A minibinder against an HPt domain-containing protein from Blautia

An exposed phenylalanine sits in the middle of a largely helical site on our target, an HPt domain-containing protein from Blautia. Around it lie other hydrophobic side chains, edged by lysines and an acidic stretch. The binder is an 86-residue minibinder that meets this surface with two helices and the loop between them. All structures and binding outcomes here are computed predictions, with nothing measured at the bench.

Target sequence: MEHIMLTKLRDAGCDMNGTLERFMNNEMLCMKFLKKFPQDETFMEMKNAFAQGDAEEFFKAAHTMKGVSGNLGLSSLYNEMQPAVEKSRRGELPSKEDMDIIEKQYHEIIKIIRENEE

Starting binder sequence: SKLKKRMFEFLLVLVQMYRAFPGIEPDEDVKDIALDNFGFEEDEVSDEEYDILEEIFDISLDKARKEDLDDDEAEEFVRKEFDKKI

In silico complex, binder last:
């Protein structure tokens, strides 16, 4: 039986099958790294760069966040990160509306992880 | 050997996962992760072998982060160190 954290992430649109395959179908190891996601300071670095208007620093943090979310199968966040990364690669920040969507997806994932980490 | 193959695959997964999380530092011994999460039996791998695995993990993660190695480059480096030391 799959752990409830993975079930809830899957229900939220995340690719937990692909993620488990990357972790050799080791559910406990997968959860170990999912639990580390809220500890990663990259999201706050990205928010700070956005607030400061710093497209270069935003790109660095967003690129890292996209990579992490992709490796953990956090598809709802990953999908919103892709256009933001490409825009910031060109020296432009995402719109406030797009940043709000990114923030919403991030916090939904964090809530699931924190509420189900046991 | 089958055990050596399991040891290499275990080590590679750790390197690839921590490499993907540049803001998170490892906070557990390789042996503890092997026993707790990878199903290794307590006496399958000697303490000396775990010390060598820990060394390879540390060196490989440091190199992969400092040189921004991709998946294939990181695997090649881990294989080289593993074959040399194990």
């Amino acid at each position: 039986m799959e752990h409830i954290m993975l079930t809830k992430l899957r229900d939220a649109g995340c690719d937990m099958n692909g993620t488990l395959e990357r972790f050799m179908n080791n559910e406990m190891l997968c959860m170990k790294f999912l639990k580390k996601f809220p500890q990663d300071e990259t999201f706050m670095e990205m928010k700070n760069a956005f607030a400061q208007g710093d497209a270069e620093e935003f790109f660095k943090a967003a690129h890292t966040m996209k990579g992490v979310s992709g490796n953990l199968g956090l598809s709802s966040l990953y999908n919103e990160m892709q256009p933001a990364v490409e825009k910031s690669r060109r020296g432009e920040l995402p719109s406030k509306e797009d940043m709000d969507i990114i923030e919403k997806q991030y916090h939904e994932i964090i809530k699931i992880i924190r509420e189900n980490e046991e | 050997s089958k055990l050596k193959k399991r040891m290499f695959e275990f080590l590679l997964v750790l390197v690839q996962m921590y490499r993907a999380f540049p803001g998170i530092e490892p906070d557990e011994d390789v042996k503890d992760i092997a026993l707790d999460n990878f199903g290794f039996e307590e006496d399958e791998v000697s303490d000396e072998e775990y010390d060598i695995l820990e060394e390879i993990f540390d060196i490989s993660l440091d190199k992969a982060r400092k040189e921004d190695l991709d998946d294939d480059e990181a695997e090649e480096f881990v294989r080289k160190e593993f074959d040399k030391k194990i």

Each round mutates the working design, meaning the best binder so far.

1. M17Q/Y18K changes two neighbours on binder helix 1: Met17, which rests on target Phe23 and Phe33, and Tyr18, which also meets Phe33. The variant is predicted to be the weaker binder, and the starting design stays. No reliable bound arrangement emerges. Polar side chains probably make a poor cover for these aromatic rings, though the pair does not tell us each mutation's share.

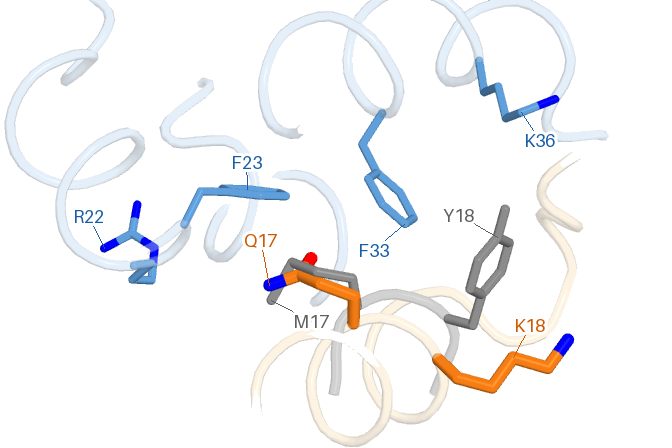
M17Q/Y18K near target Arg22, Phe23, Phe33 and Lys36, with old side chains gray, new ones orange and target residues blue. These views use one predicted model apiece and draw its polar contacts as dashes; the description keeps to bonds found in a majority of the models.

2. D27N neutralizes a binder loop aspartate that forms a salt bridge with target Lys36. The model says binding stays about the same, so we keep Asp27. The asparagine finds no lasting partner on the target. The bridge seems to contribute little, as often happens when water competes for surface charges.

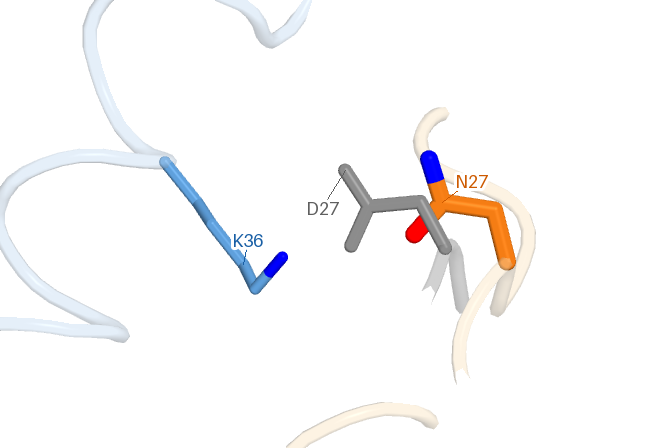
D27N beside target Lys36.

3. E28F puts an aromatic ring in place of the next loop residue, Glu28, which pairs with target Lys32. In the prediction, this variant looks like a worse binder than the working design and is dropped. Its position on the target is too uncertain to give contacts. The cost could come from the lost charge pair, the added bulk, or both.

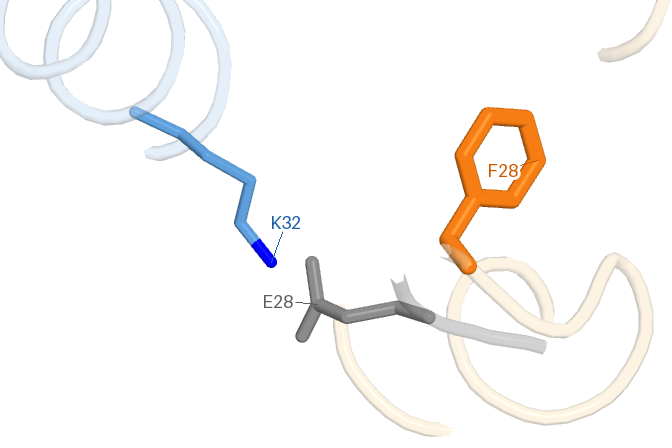
E28F beside target Lys32.

4. A20M lengthens a helix 1 alanine that only grazes target Val68 and Asn71. The mutation is expected to leave the binder about equally potent at binding, and Ala20 stays. The methionine does settle against Asn71, but a polar amide presumably offers little reward to a hydrophobic side chain.

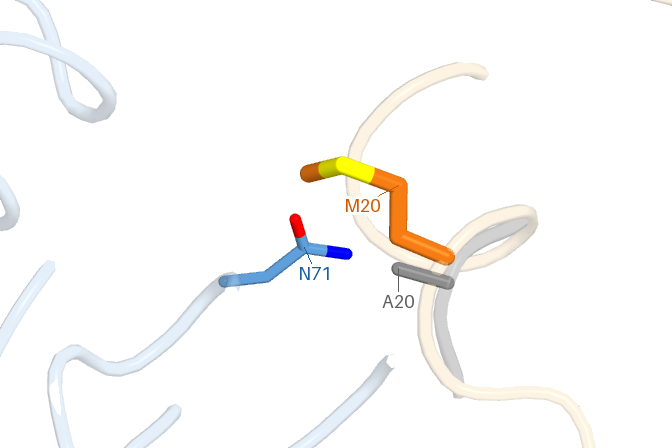
A20M beside target Asn71.

5. I24R places a long, positive side chain in the binder loop, where Ile24 lies against target Lys36 and Asp40. Predicted affinity is diminished versus the working design, so the isoleucine remains. The model gives no dependable placement for the variant. Arginine could in principle pair with Asp40, but it may be too large here, and Lys36 could repel it.

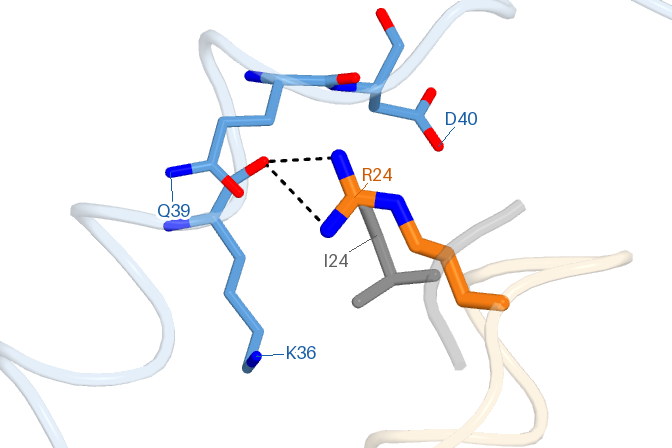
I24R with target Lys36, Gln39 and Asp40.

6. I33S trims the binder's Ile33, on helix 2, which brushes target Leu29 and Lys32. By the model's estimate, adding this mutation should make binding little different, and it is not carried forward. Serine holds no consistent contact, which suggests that this position is peripheral to the interface.

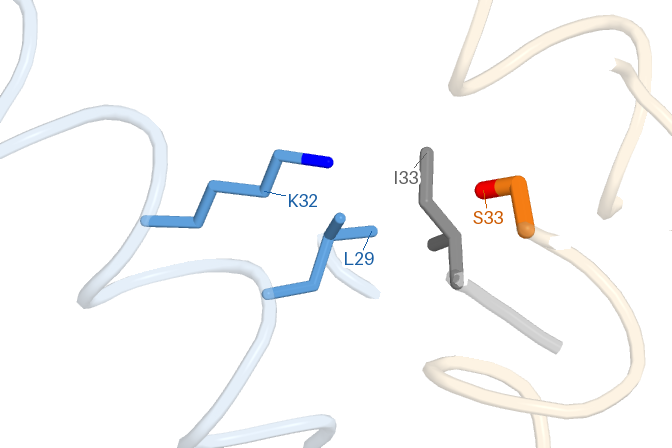
I33S with target Leu29 and Lys32.

7. Y18R removes the binder tyrosine that leans on target Phe33, this time leaving Met17 alone. Built from the working design, the variant is computed to be the weaker binder and is set aside. It cannot be placed on the target with confidence. Together with round 1, this suggests that Phe33 prefers an aromatic neighbour at binder position 18 to a flexible cation.

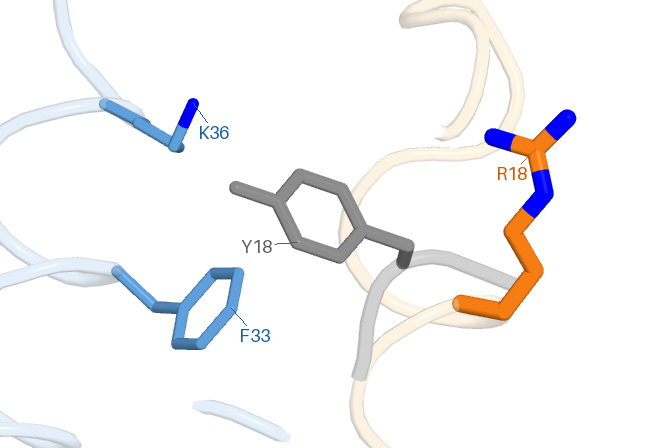
Y18R with target Phe33 and Lys36.

8. F21M changes the loop residue just past binder helix 1, whose ring contacts target Phe33, Phe37, Val68 and Leu72. The model says it greatly strengthens the interface, and the variant becomes the working design. Met21 lies against target Lys36 and Val68, while binder Val13 gains target Phe23 and binder Leu14 gains Phe33. Binder Ile24 lets go of Lys36, and the backbone hydrogen bond to target Asn26 passes from binder Asn37 to Phe38. The rigid ring, for all its contacts, may have kept helix 1 from seating as well as a flexible methionine allows.

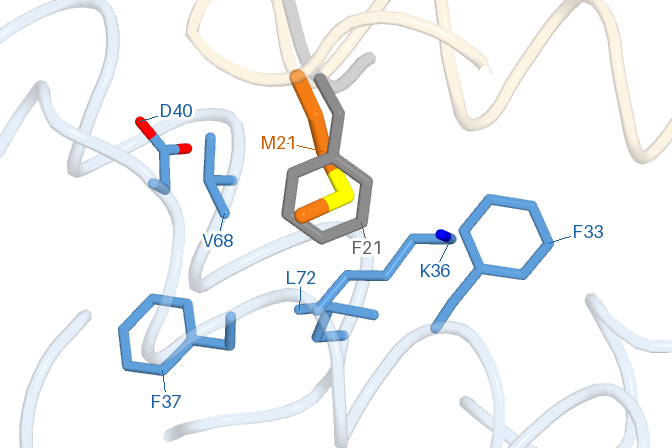
F21M among target Phe33, Lys36, Phe37, Asp40, Val68 and Leu72.

9. D36P puts proline into binder helix 2, where Asp36 makes only glancing contact with target Met28. The modelled variant looks like a far worse binder than the working design and is discarded. Proline hardly reaches Met28 either, but binder Met21 shifts from target Lys36 to Phe33, and the hydrogen bond to target Asn26 reverts to binder Asn37. Proline lacks the backbone amide hydrogen that a helix uses, so a distortion spreading from helix 2 is plausible.

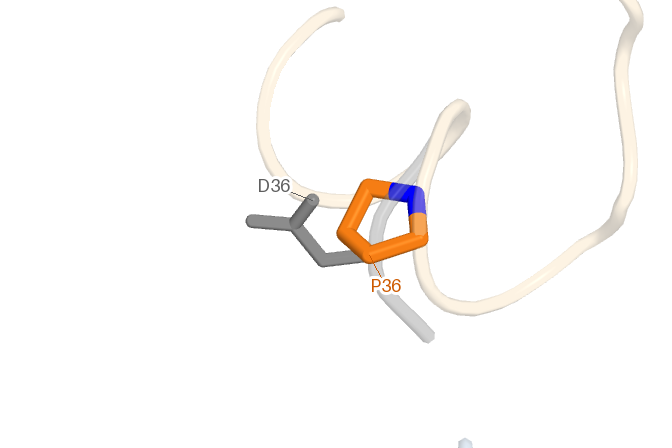
D36P, with no target residue near enough to be drawn.

10. G23N adds a side chain to a binder loop glycine that skims target Gln39, Asp40, Glu41 and Thr42. The mutation is predicted to render the binder more potent at binding, and it joins the working design. Asn23 forms hydrogen bonds with target Thr42 and Glu45. A short amide, able both to donate and to accept, seems well matched to that hydroxyl and carboxylate.

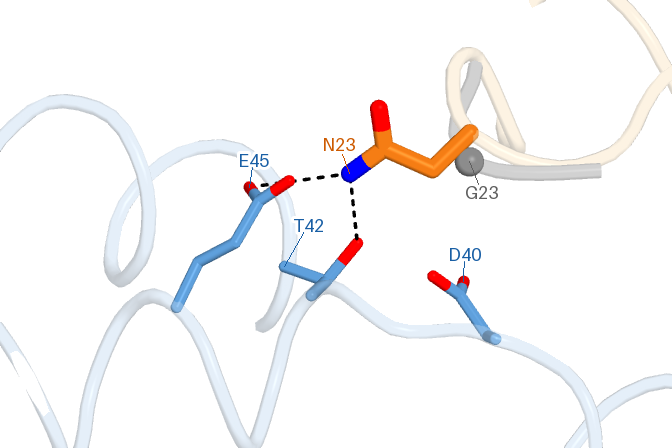
G23N with target Asp40, Thr42 and Glu45.

11. F10Y/N23Y alters binder Phe10, on helix 1 at the fringe of target Met24 and Leu29, and binder Asn23, the partner of Thr42 and Glu45. Predicted affinity is sharply diminished, and neither mutation is kept. Tyr10 now meets Leu29. Tyr23 spreads across target Asp40, Glu41, Thr42 and Glu45 and makes a backbone hydrogen bond to Asp40, but the asparagine's hydrogen bonds are gone. Covering acidic groups with a ring may cost more than the packing returns, although F10Y could share the blame.

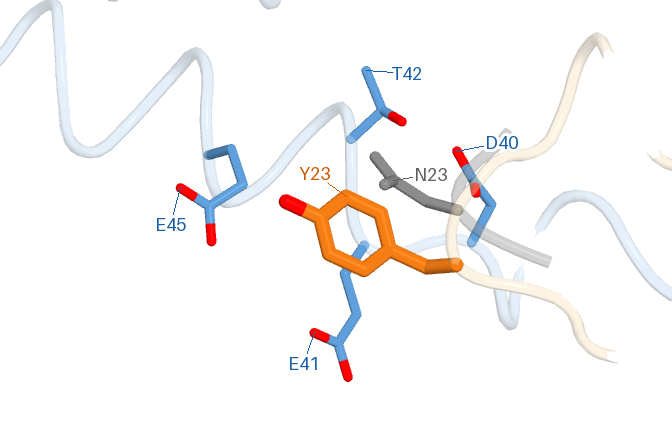
N23Y with target Asp40, Glu41, Thr42 and Glu45.

12. M17F brings a ring to helix 1, where binder Met17 now touches target Phe23, Phe33 and Asn71. Adding it is expected to make binding much weaker, so Met17 stays. Phe17 keeps Phe33 but trades the other partners for target Lys36 and Leu72, while binder Met21 loses Lys36. The ring probably cannot follow the methionine's path and intrudes on its neighbour's space.

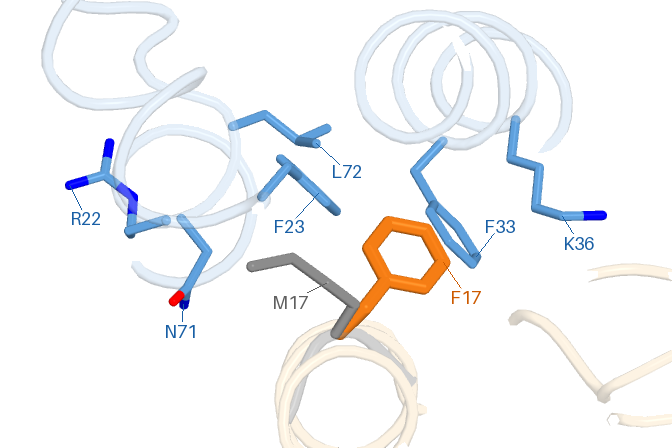
M17F among target Arg22, Phe23, Phe33, Lys36, Asn71 and Leu72.

13. I24Y enlarges the binder loop isoleucine, which at this stage sits against target Gln39 and Asp40. The variant is predicted to be by far the weaker binder and is rejected. Tyr24 reaches target Phe33, Lys36 and Asp40 and hydrogen bonds to the backbone of Phe37. Meanwhile binder Tyr18 loses Lys36, and binder Asn37 loses a hydrogen bond to target Lys32. As with arginine, size may be the trouble, with the tyrosine making its contacts at the expense of others.

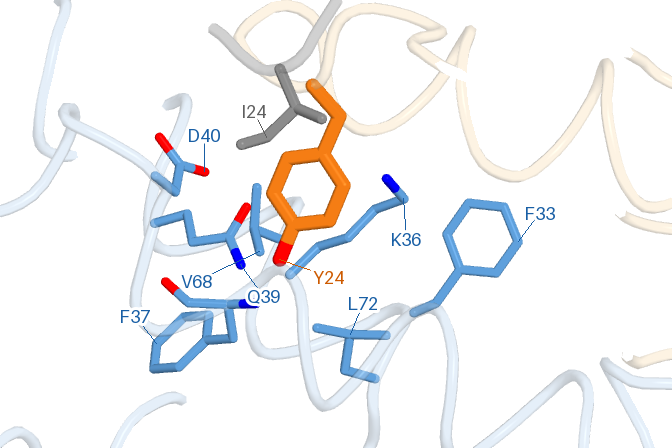
I24Y among target Phe33, Lys36, Phe37, Gln39, Asp40, Val68 and Leu72.

14. E9V/F38T changes both binder helices. Glu9 is just within reach of target Met24, while Phe38 rests on target Met24 and Asn26 and makes a backbone hydrogen bond to the latter. The model says the pair greatly weakens the interface, and the working design stands. Binder Val9 and Phe10 close on Met24, Thr38 touches target Leu29 instead of the ring's partners, and binder Asn37 loses its bond to target Lys32. Losing the ring is a plausible cause, but neither mutation is tested alone.

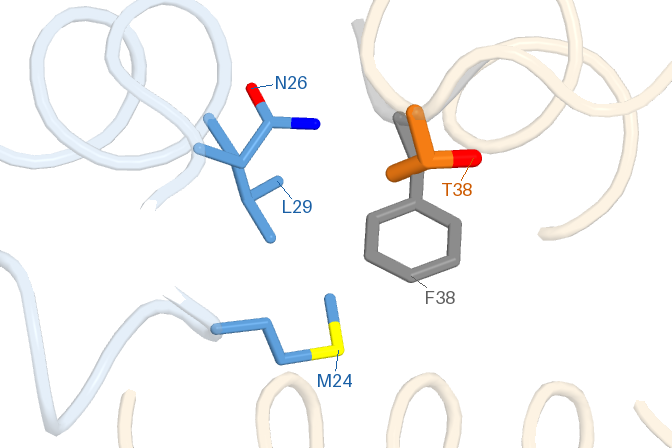
F38T with target Met24, Asn26 and Leu29.

15. V13I/F38Y extends binder Val13, which contacts target Phe23 and Met24 from helix 1, and adds a hydroxyl to binder Phe38, beside target Met24 and Asn26. In the prediction, this looks like a better binder, and both mutations enter the working design. Ile13 keeps the valine's partners and adds target Leu29. Tyr38 lies on Asn26 and Leu29, without the backbone hydrogen bond. Fuller packing around Leu29, with a ring retained at position 38, may explain the gain, though we cannot divide the credit.

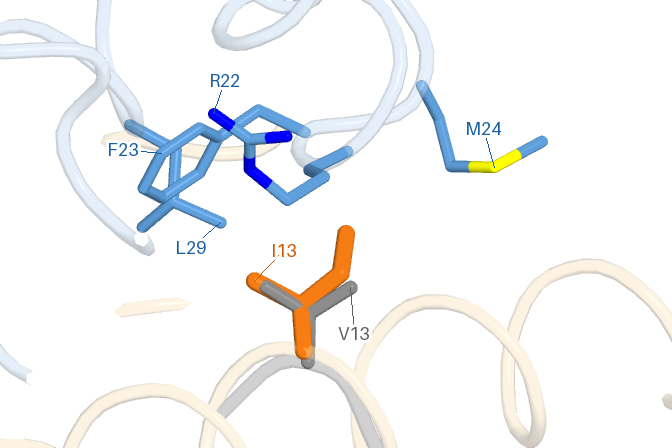
V13I with target Arg22, Phe23, Met24 and Leu29.

16. D27A/N37V removes the binder aspartate paired with target Lys36 and replaces Asn37, which lies along target Leu29 and Lys32 from helix 2. The pair is predicted to leave the binder about equally potent at binding and is not adopted. Ala27 has no stable contact, Val37 adds target Met28, and binder Tyr38 gains a backbone hydrogen bond to target Asn26. The effects could cancel, but the result agrees with round 2 that the Lys36 bridge seems dispensable.

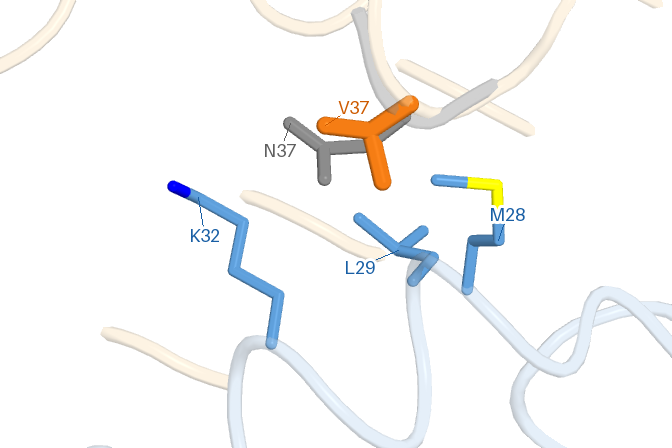
N37V with target Met28, Leu29 and Lys32.

17. I24F places a ring without a hydroxyl where binder Ile24 meets target Gln39 and Asp40. Computed affinity is diminished versus the working design, and Ile24 is retained. Phe24 rests on target Lys36 and Asp40, while the adjacent binder Asn23 loses its hydrogen bond to target Glu45. Once more, a larger side chain here appears to unsettle contacts made by other residues.

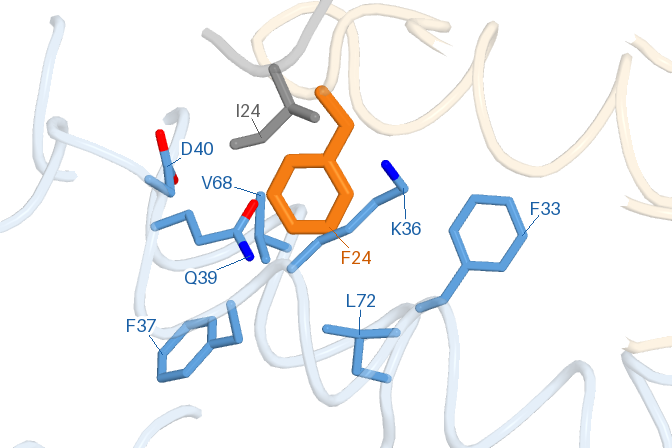
I24F among target Phe33, Lys36, Phe37, Gln39, Asp40, Val68 and Leu72.

The best design of the series carries V13I/F21M/G23N/F38Y. It is predicted to bind far better than the start, and its interface is modelled with confidence.

Final binder sequence: SKLKKRMFEFLLILVQMYRAMPNIEPDEDVKDIALDNYGFEEDEVSDEEYDILEEIFDISLDKARKEDLDDDEAEEFVRKEFDKKI

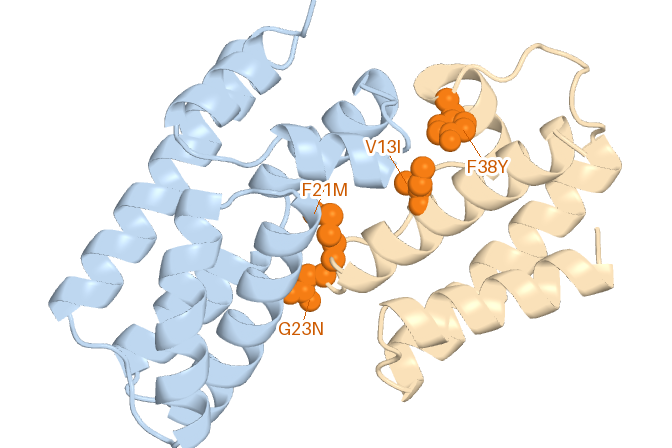
The whole final complex, with the target pale blue, the binder pale orange and side chains that differ from the start as orange spheres.

For this target, the predictions favor a hydrophobic helix face laid across Phe23, Met24, Leu29 and Phe33. Binder Ile13, Leu14, Met17 and Tyr18 supply that face, and Met21 extends it to target Lys36 and Val68. Shape appears to matter as much as hydrophobicity: flexible methionine is preferred to phenylalanine at both 17 and 21, whereas position 18 does better with its ring than with a positive charge. An aromatic residue at binder position 38, beside target Asn26 and Leu29, also seems favored, although the evidence for it and for Ile13 comes only from paired mutations.

At the polar edge, the predictions favor a small hydrogen-bonding side chain at binder position 23, facing target Thr42 and Glu45, a compact isoleucine at 24, and a glutamate at 28 opposite target Lys32. Binder positions 20, 27, 33 and 37 tolerate the substitutions tried. The things to avoid are larger residues at 24, proline within helix 2, and cations in place of the tyrosine beside target Phe33. Extra contacts alone are a poor guide, since several variants gain them while losing predicted affinity, so each new side chain has to be judged with its neighbours.